# Substitutions in a minibinder against a Flavobacterium endo-arabinase

The target was an endo-arabinase from Flavobacterium, with this sequence: MNWKISICLLISLFAMESKAQNSEQENIKKLLEKESATYRSGDSKAHASCWHIQPYSRILVSTTDGNTYDIPPAEMVKISEDNTPRGGSSINTNYKISINGKTAWVSHNEESTAKDGTISYSYEIRLLEKIKKEWKLVGQSIHMYKKK

The starting design was an 80-residue minibinder: FEAAVEFIKKVLPYLSPERREEVLKKVGEDLADYGEDFTEDNVVSSMFNEAIVALYADRPEAVDPVKDLFEAYVEEQEKQ

Computed backbone of the complex, before any changes:
Amino acid sequence: MNWKISICLLISLFAMESKAQNSEQENIKKLLEKESATYRSGDSKAHASCWHIQPYSRILVSTTDGNTYDIPPAEMVKISEDNTPRGGSSINTNYKISINGKTAWVSHNEESTAKDGTISYSYEIRLLEKIKKEWKLVGQSIHMYKKK
Amino acid sequence: FEAAVEFIKKVLPYLSPERREEVLKKVGEDLADYGEDFTEDNVVSSMFNEAIVALYADRPEAVDPVKDLFEAYVEEQEKQ
């Protein structure tokens, strides 16, 4: 009986620690999905709330036509209802997530389908910071590519 | 913290009176989460992000001016 109790306690402690780590990764994935969904729906308030822009934030984009852009970070919280897609969808795959205290960075693939059915592809790096128990985006790098 | 105080003073007029109280309370909560060693950048970033979220509720036309104030702060800090 005593050895069964000890084994159950060890299994419970291990499961609790694994669940806590999975919870943080899931919270980060949920934030990224919320940011994409609110951008597509045109919910400007909810989309802006996904970001916590810092003076050191950067947003970098490379496009398939060979151009590069260094977007002023404040533009990511400045969307108008007229400039949102009002539709479309995306699928994020191949997540790699590194969490260190209140900071995290994520890479993933994105397949984006516009309202008209046009598909685009990117490799993305997302930089996040945790404030008041919530993960927020502080930076992004988007590397668009053509799928063969 | 002179630049952060100036930033707050410039942003507050864009907020409605009830939003000013709401935003400043949220800024205080953000700074408490940063801890006692919060920086001037933390104050400006918190005020900017909380103000933008509040402005989308009732004064979306003020988002651009507030964005311009934030970018002016960043530009001034980069001269140093």

All structures and binding effects described here were computed rather than measured.

## Round 1: lysine 26 to glutamate

Changing lysine 26 to glutamate left the design a stronger predicted binder. In the binder's second helix, Lys26 had only grazed the target's Lys132, whereas Glu26 formed a salt bridge with it. The binder's Glu29, Asp30 and Glu50 already paired with that lysine, so the gain probably came from replacing a positive charge with one that suited this acidic cluster. Glu26 entered the working design.

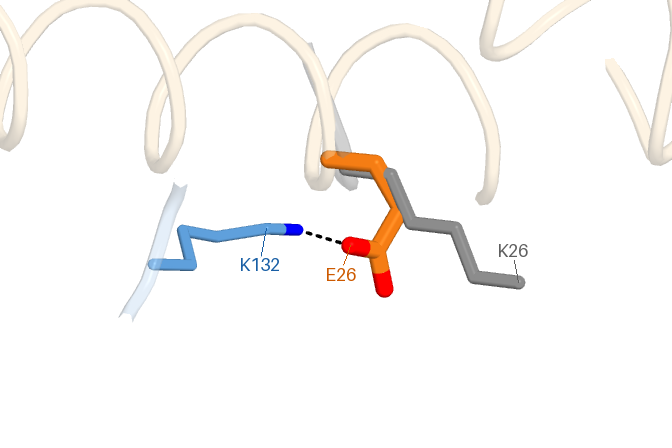
Lysine 26 to glutamate beside the target's Lys132, with the old side chain in gray, the new one in orange and the target in blue. In every panel, a dashed line is a polar contact in that particular model; only those that persist from model to model count as bonds in the text.

## Round 2: asparagine 49 to tyrosine

Asparagine 49 to tyrosine was predicted to bind far more loosely than the working design. From the binder's third helix, Asn49 had rested against the target's His52 and Ile53 and hydrogen-bonded to the Ile53 backbone. With tyrosine, no reliable pose emerged, so there were no new contacts to inspect. A large ring may simply not fit where a compact amide meets this target loop.

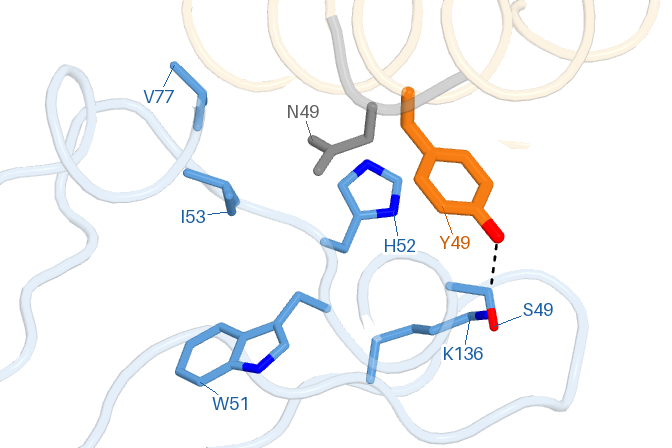
Asparagine 49 to tyrosine, with target residues including Trp51, His52 and Ile53.

## Round 3: asparagine 49 to phenylalanine, valine 53 to lysine, tyrosine 56 to glutamate

This round combined asparagine 49 to phenylalanine, valine 53 to lysine and tyrosine 56 to glutamate. Predicted binding was greatly diminished. Phe49 touched the target's His52 but lost both the packing and the hydrogen bond to Ile53. The binder's Val53 had lain against the target's Lys45, Ala48 and Ser49, whereas Lys53 sat near the like charge of the target's Lys132.

The binder's Tyr56 had covered the target's Ser44, Lys45 and Ala48 and hydrogen-bonded to the backbone of Val77, but Glu56 found no lasting partner. With so much of the third helix changed at once, no single substitution could be blamed.

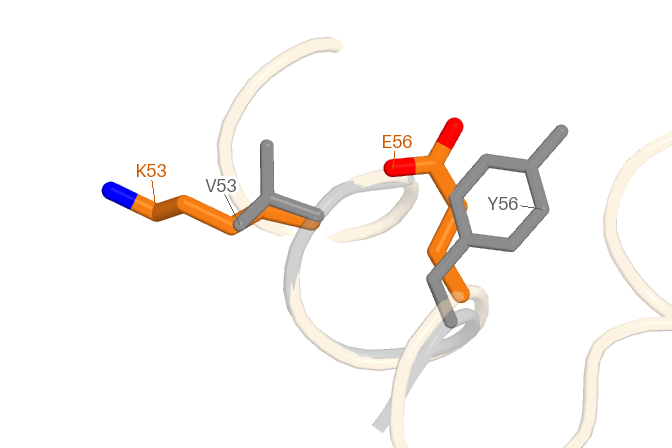
Tyrosine 56 to glutamate and valine 53 to lysine, with the old binder laid onto the new pose and no target residue near enough to draw.

## Round 4: asparagine 49 to threonine

What asparagine 49 to threonine did to predicted binding was reduce it sharply. Thr49 still touched the target's His52 and hydrogen-bonded to the Ile53 backbone, but it no longer packed against Ile53. A small polar side chain was evidently not enough. I would infer that asparagine's reach and shape let it pack and hydrogen-bond at once.

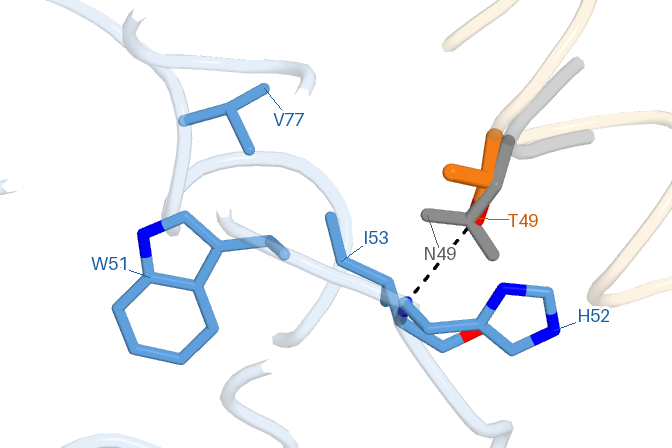
Asparagine 49 to threonine, with the target's Trp51, His52, Ile53 and Val77.

## Round 5: valine 74 to tyrosine

With valine 74 to tyrosine, modelled binding worsened greatly. Val74, in the binder's fourth helix, had sat against the target's Pro55. Tyr74 kept that contact and added a hydrogen bond to the proline's backbone, but the binder's Phe70 lost its own contact with Pro55. The larger ring probably displaced its neighbor, at a cost the new bond could not repay.

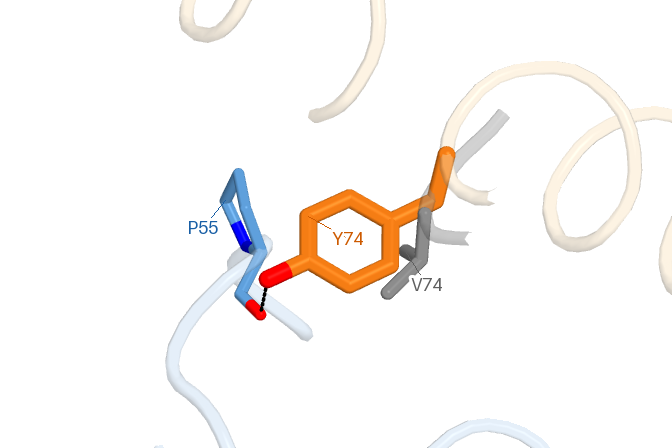
Valine 74 to tyrosine beside the target's Pro55.

## Round 6: lysine 67 to alanine

Lysine 67 to alanine gave a stronger predicted binder. Lys67, in the fourth helix, had touched the target's Ala74 and Glu75 and formed a salt bridge with the latter. Ala67 lay against the target's Lys78 instead, and the binder's Glu71 gained a hydrogen bond to the backbone of the target's Ala74, while the binder's Val53 slipped off the target's Ala48.

In the starting model, Lys67 had been close to the target's Lys78. Removing a long, positive side chain there may have been worth more than an exposed salt bridge. Ala67 was carried forward.

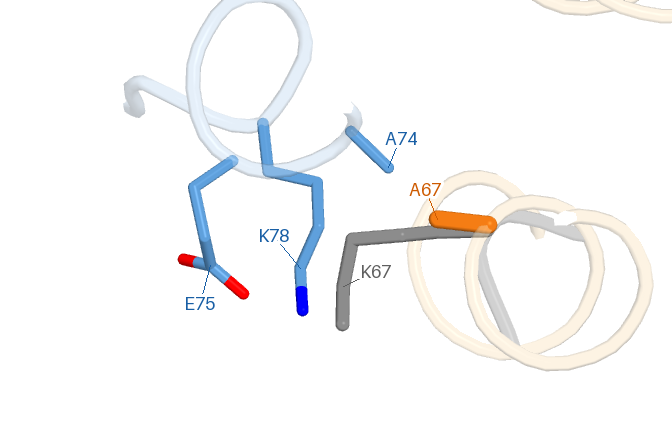
Lysine 67 to alanine, with the target's Ala74, Glu75 and Lys78.

## Round 7: aspartate 33 to leucine

Aspartate 33 to leucine came out far looser than the working design in the prediction. From the second helix, Asp33 had made a salt bridge and a backbone hydrogen bond with the target's Lys102, while touching Lys132 and hydrogen-bonding to its backbone. Leu33 merely packed against the target's Ile131, and the binder's Tyr34 lost its contacts with the target's Gln54 and Ile131. A hydrophobic side chain seemed a poor replacement for a short acid between two lysines.

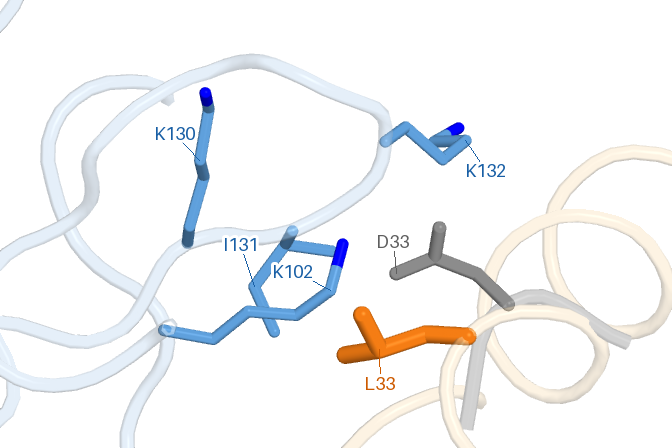
Aspartate 33 to leucine, with the target's Lys102, Lys130, Ile131 and Lys132.

## Round 8: asparagine 49 to serine, valine 53 to tryptophan, phenylalanine 70 to lysine

Here asparagine 49 to serine, valine 53 to tryptophan and phenylalanine 70 to lysine were examined together. Computed binding fell steeply, and the binder could not be placed with confidence. Asn49 had engaged the target's His52 and Ile53, Val53 its Lys45 and Ser49, and Phe70 its Ile53 and Pro55. Serine may have been too short, tryptophan too bulky or lysine too polar, but their effects could not be separated.

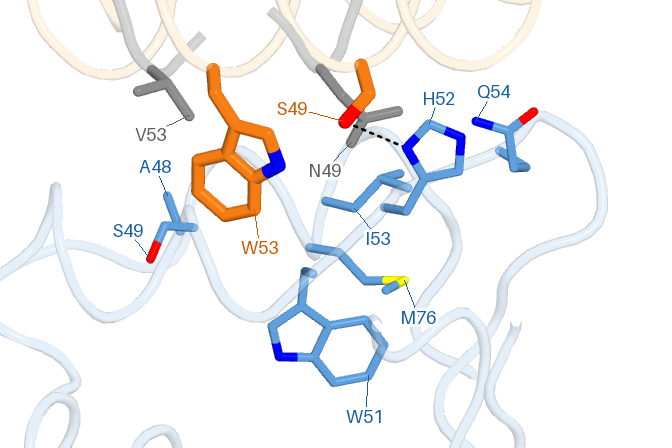
Valine 53 to tryptophan and asparagine 49 to serine, with target residues including Ala48, Ser49, His52 and Ile53.

## Round 9: aspartate 33 to glutamate, isoleucine 52 to leucine, glutamate 71 to phenylalanine

The combination of aspartate 33 to glutamate, isoleucine 52 to leucine and glutamate 71 to phenylalanine greatly reduced predicted binding. Glu33 preserved the interactions with the target's Lys102 but lost the hydrogen bond to the Lys132 backbone. Leu52 touched the target's Val77, as isoleucine had. Phe71 packed against the target's Pro73 and Ala74, giving up the hydrogen bond to Ala74.

The binder's Tyr34 again lost its contacts, as it had with Leu33. That hinted that side-chain length mattered at position 33 as well as charge, though this round could not establish it.

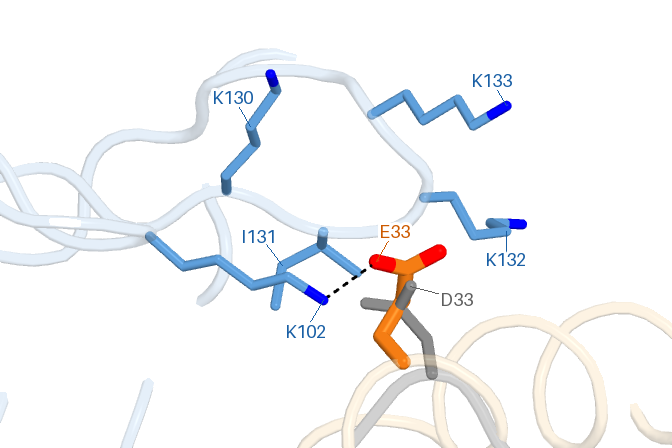
Aspartate 33 to glutamate, with target residues including Lys102, Ile131 and Lys132.

## Round 10: serine 16 to threonine

With serine 16 to threonine, predicted binding held. This position lay in a binder loop, and neither side chain made a persistent contact with the target, so a conservative change had little to affect. Ser16 stayed.

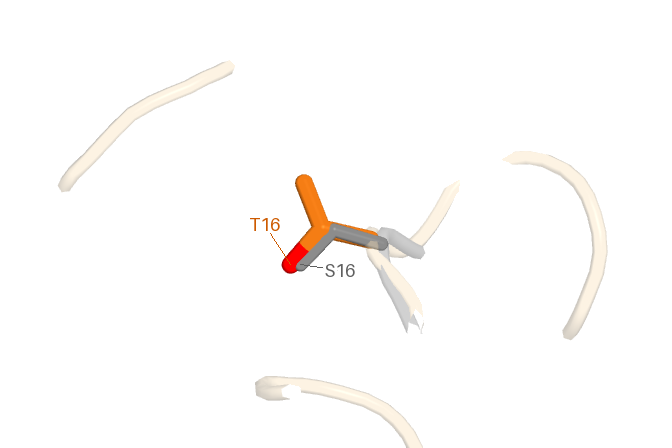
Serine 16 to threonine, with no target residue near enough to draw.

## Round 11: asparagine 49 to leucine

Asparagine 49 to leucine left a much weaker predicted binder. Leu49 kept contact with the target's His52 but lost the packing and hydrogen bond to Ile53. The binder's Phe48 also came away from that isoleucine, and its Glu29 lost the salt bridge to the target's Lys132. Leucine is close to asparagine in size, so taken with the threonine result, this suggested that the site needed both the shape and the polarity of the amide.

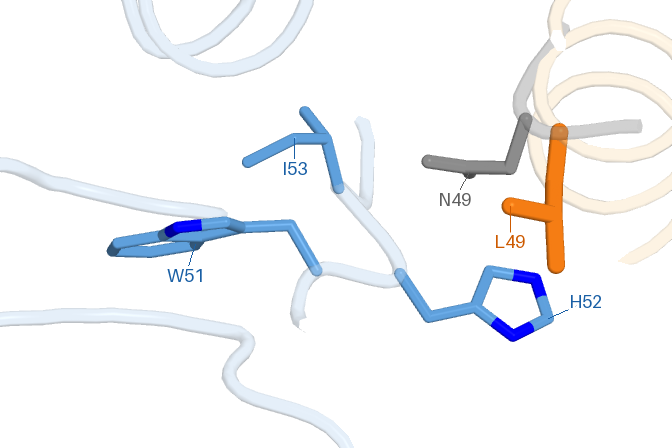
Asparagine 49 to leucine, with the target's Trp51, His52 and Ile53.

## Round 12: isoleucine 52 to leucine

Isoleucine 52 to leucine, now on its own, was predicted to be about level with the working design. Either side chain packed against the target's Val77 from the third helix, and small gains and losses elsewhere apparently balanced. The drop in round 9 therefore more likely involved Glu33, Phe71 or the combination. Ile52 was retained.

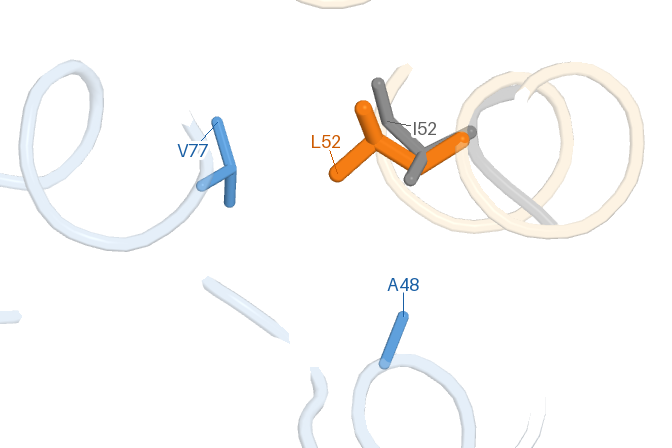
Isoleucine 52 to leucine, with the target's Ala48 and Val77.

## Round 13: glutamate 71 to glutamine

Here glutamate 71 to glutamine was examined, and modelled binding was essentially unaffected. Gln71, in the fourth helix, still touched the target's Ala74 but lacked the hydrogen bond to its backbone. Neither that bond nor the negative charge seemed to matter much, and the working design kept Glu71.

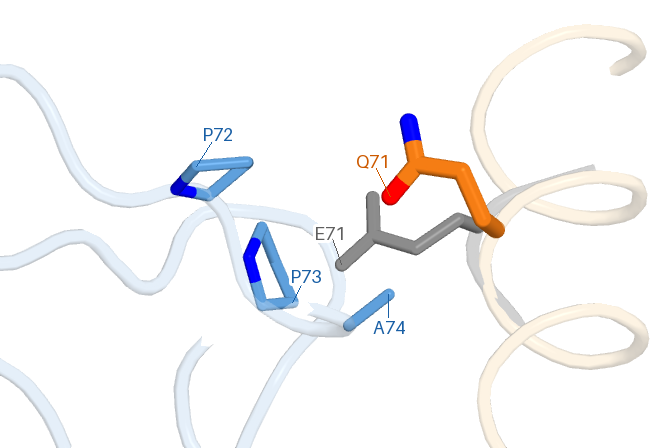
Glutamate 71 to glutamine, with the target's Pro72, Pro73 and Ala74.

## Round 14: phenylalanine 38 to valine, glutamate 50 to tyrosine, glutamate 71 to glutamine

Together, phenylalanine 38 to valine, glutamate 50 to tyrosine and glutamate 71 to glutamine improved predicted binding. Position 38, in a binder loop, had no steady contact before or after, and Gln71 again just touched the target's Ala74. In the third helix, Tyr50 replaced glutamate's salt bridge to the target's Lys132 with a hydrogen bond. The binder's Glu29 gained packing against that lysine as Asp30 lost it, while Asp33 and Tyr34 gave up hydrogen bonds to the target's Lys102 and Gln54, respectively.

With several acids already around Lys132, a neutral partner may have eased the crowding of negative charge. Tyr50 was not isolated, however, and an indirect effect of Val38 remained possible. All three substitutions joined the working design.

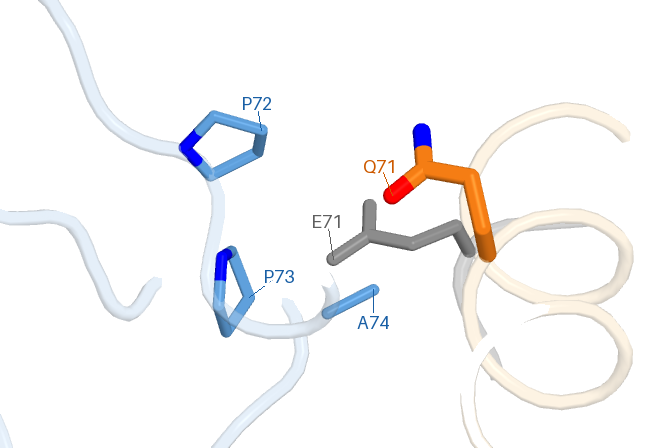
Glutamate 71 to glutamine as part of the combined variant, with the target's Pro72, Pro73 and Ala74.

## Round 15: tyrosine 50 to lysine

With tyrosine 50 to lysine, predicted binding worsened. The hydrogen bond to the target's Lys132 disappeared, Lys50 found no stable target contact, and the binder's Glu26 lost its salt bridge to Lys132. The new positive charge probably repelled the target lysine or competed for the acids around it. Tyr50 stayed.

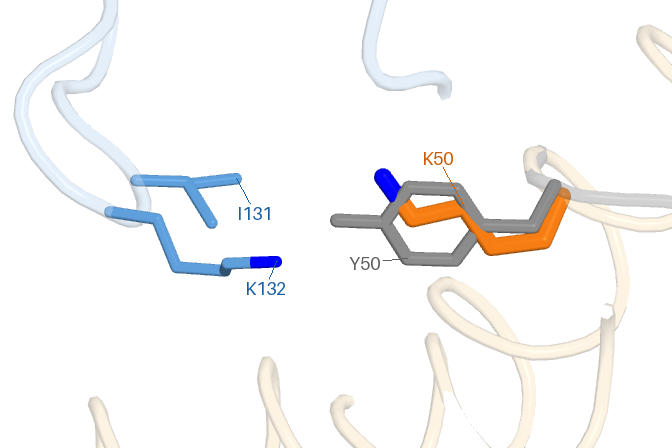
Tyrosine 50 to lysine, with the target's Ile131 and Lys132.

## Round 16: glutamine 71 to glutamate

Returning glutamine 71 to glutamate left an equally good predicted binder. Both residues touched the target's Ala74. Elsewhere, the binder's Asp64 gained a salt bridge to the target's Lys78 while some packing was lost. This agreed with round 13 and pointed to positions 38 and 50 as the source of the gain in round 14. Gln71 remained.

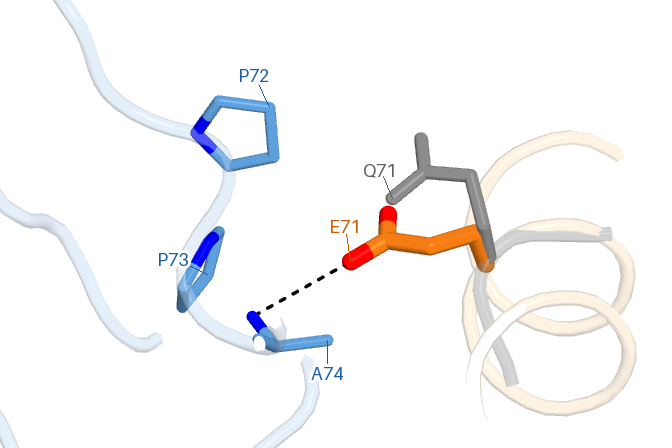
Glutamine 71 to glutamate, with the target's Pro72, Pro73 and Ala74.

## The final design and what the target wants

The best design came from round 14 and carried Glu26, Val38, Tyr50, Ala67 and Gln71. It was predicted to bind far better than the starting design, with a confidently modelled interface.

Its sequence was: FEAAVEFIKKVLPYLSPERREEVLKEVGEDLADYGEDVTEDNVVSSMFNYAIVALYADRPEAVDPVADLFQAYVEEQEKQ

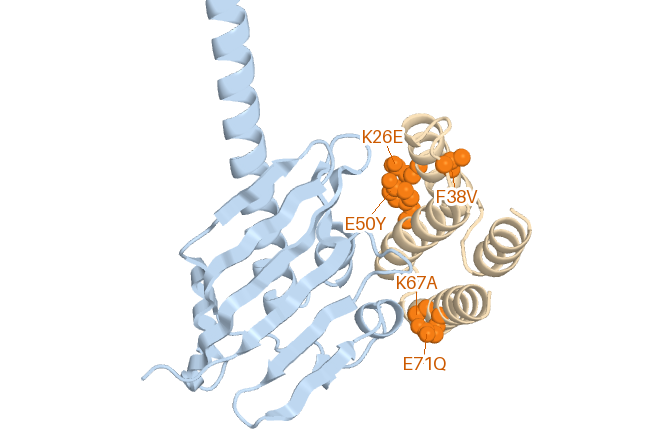
The final complex, with the target in pale blue, the binder in pale orange and the side chains that differ from the start as orange spheres.

At the center of the interface, the predictions favored asparagine at binder position 49, packed against the target's His52 and Ile53 and bonded to the Ile53 backbone. Every replacement fared far worse. Around it, the binder's Phe48, Ile52, Phe70 and Val74 covered the target's Ile53, Pro55 and Val77, with leucine tolerated at position 52 but tyrosine disfavored at 74. The binder's Val53 and Tyr56 lay along the target helix bearing Lys45 and Ala48, and seemed worth keeping, although they were changed only in combinations.

Facing the target's Lys102 and Lys132, the predictions favored acids at binder positions 26, 29, 30 and 33, with aspartate preferred at 33, and the best design had a hydrogen-bonding tyrosine at 50. Near the target's Ala74 and Lys78, they favored a small alanine at binder position 67 and accepted either glutamate or glutamine at 71. They argued against placing lysines near the target's own, putting a hydrophobic residue at position 33, and adding bulk where the packing was already close.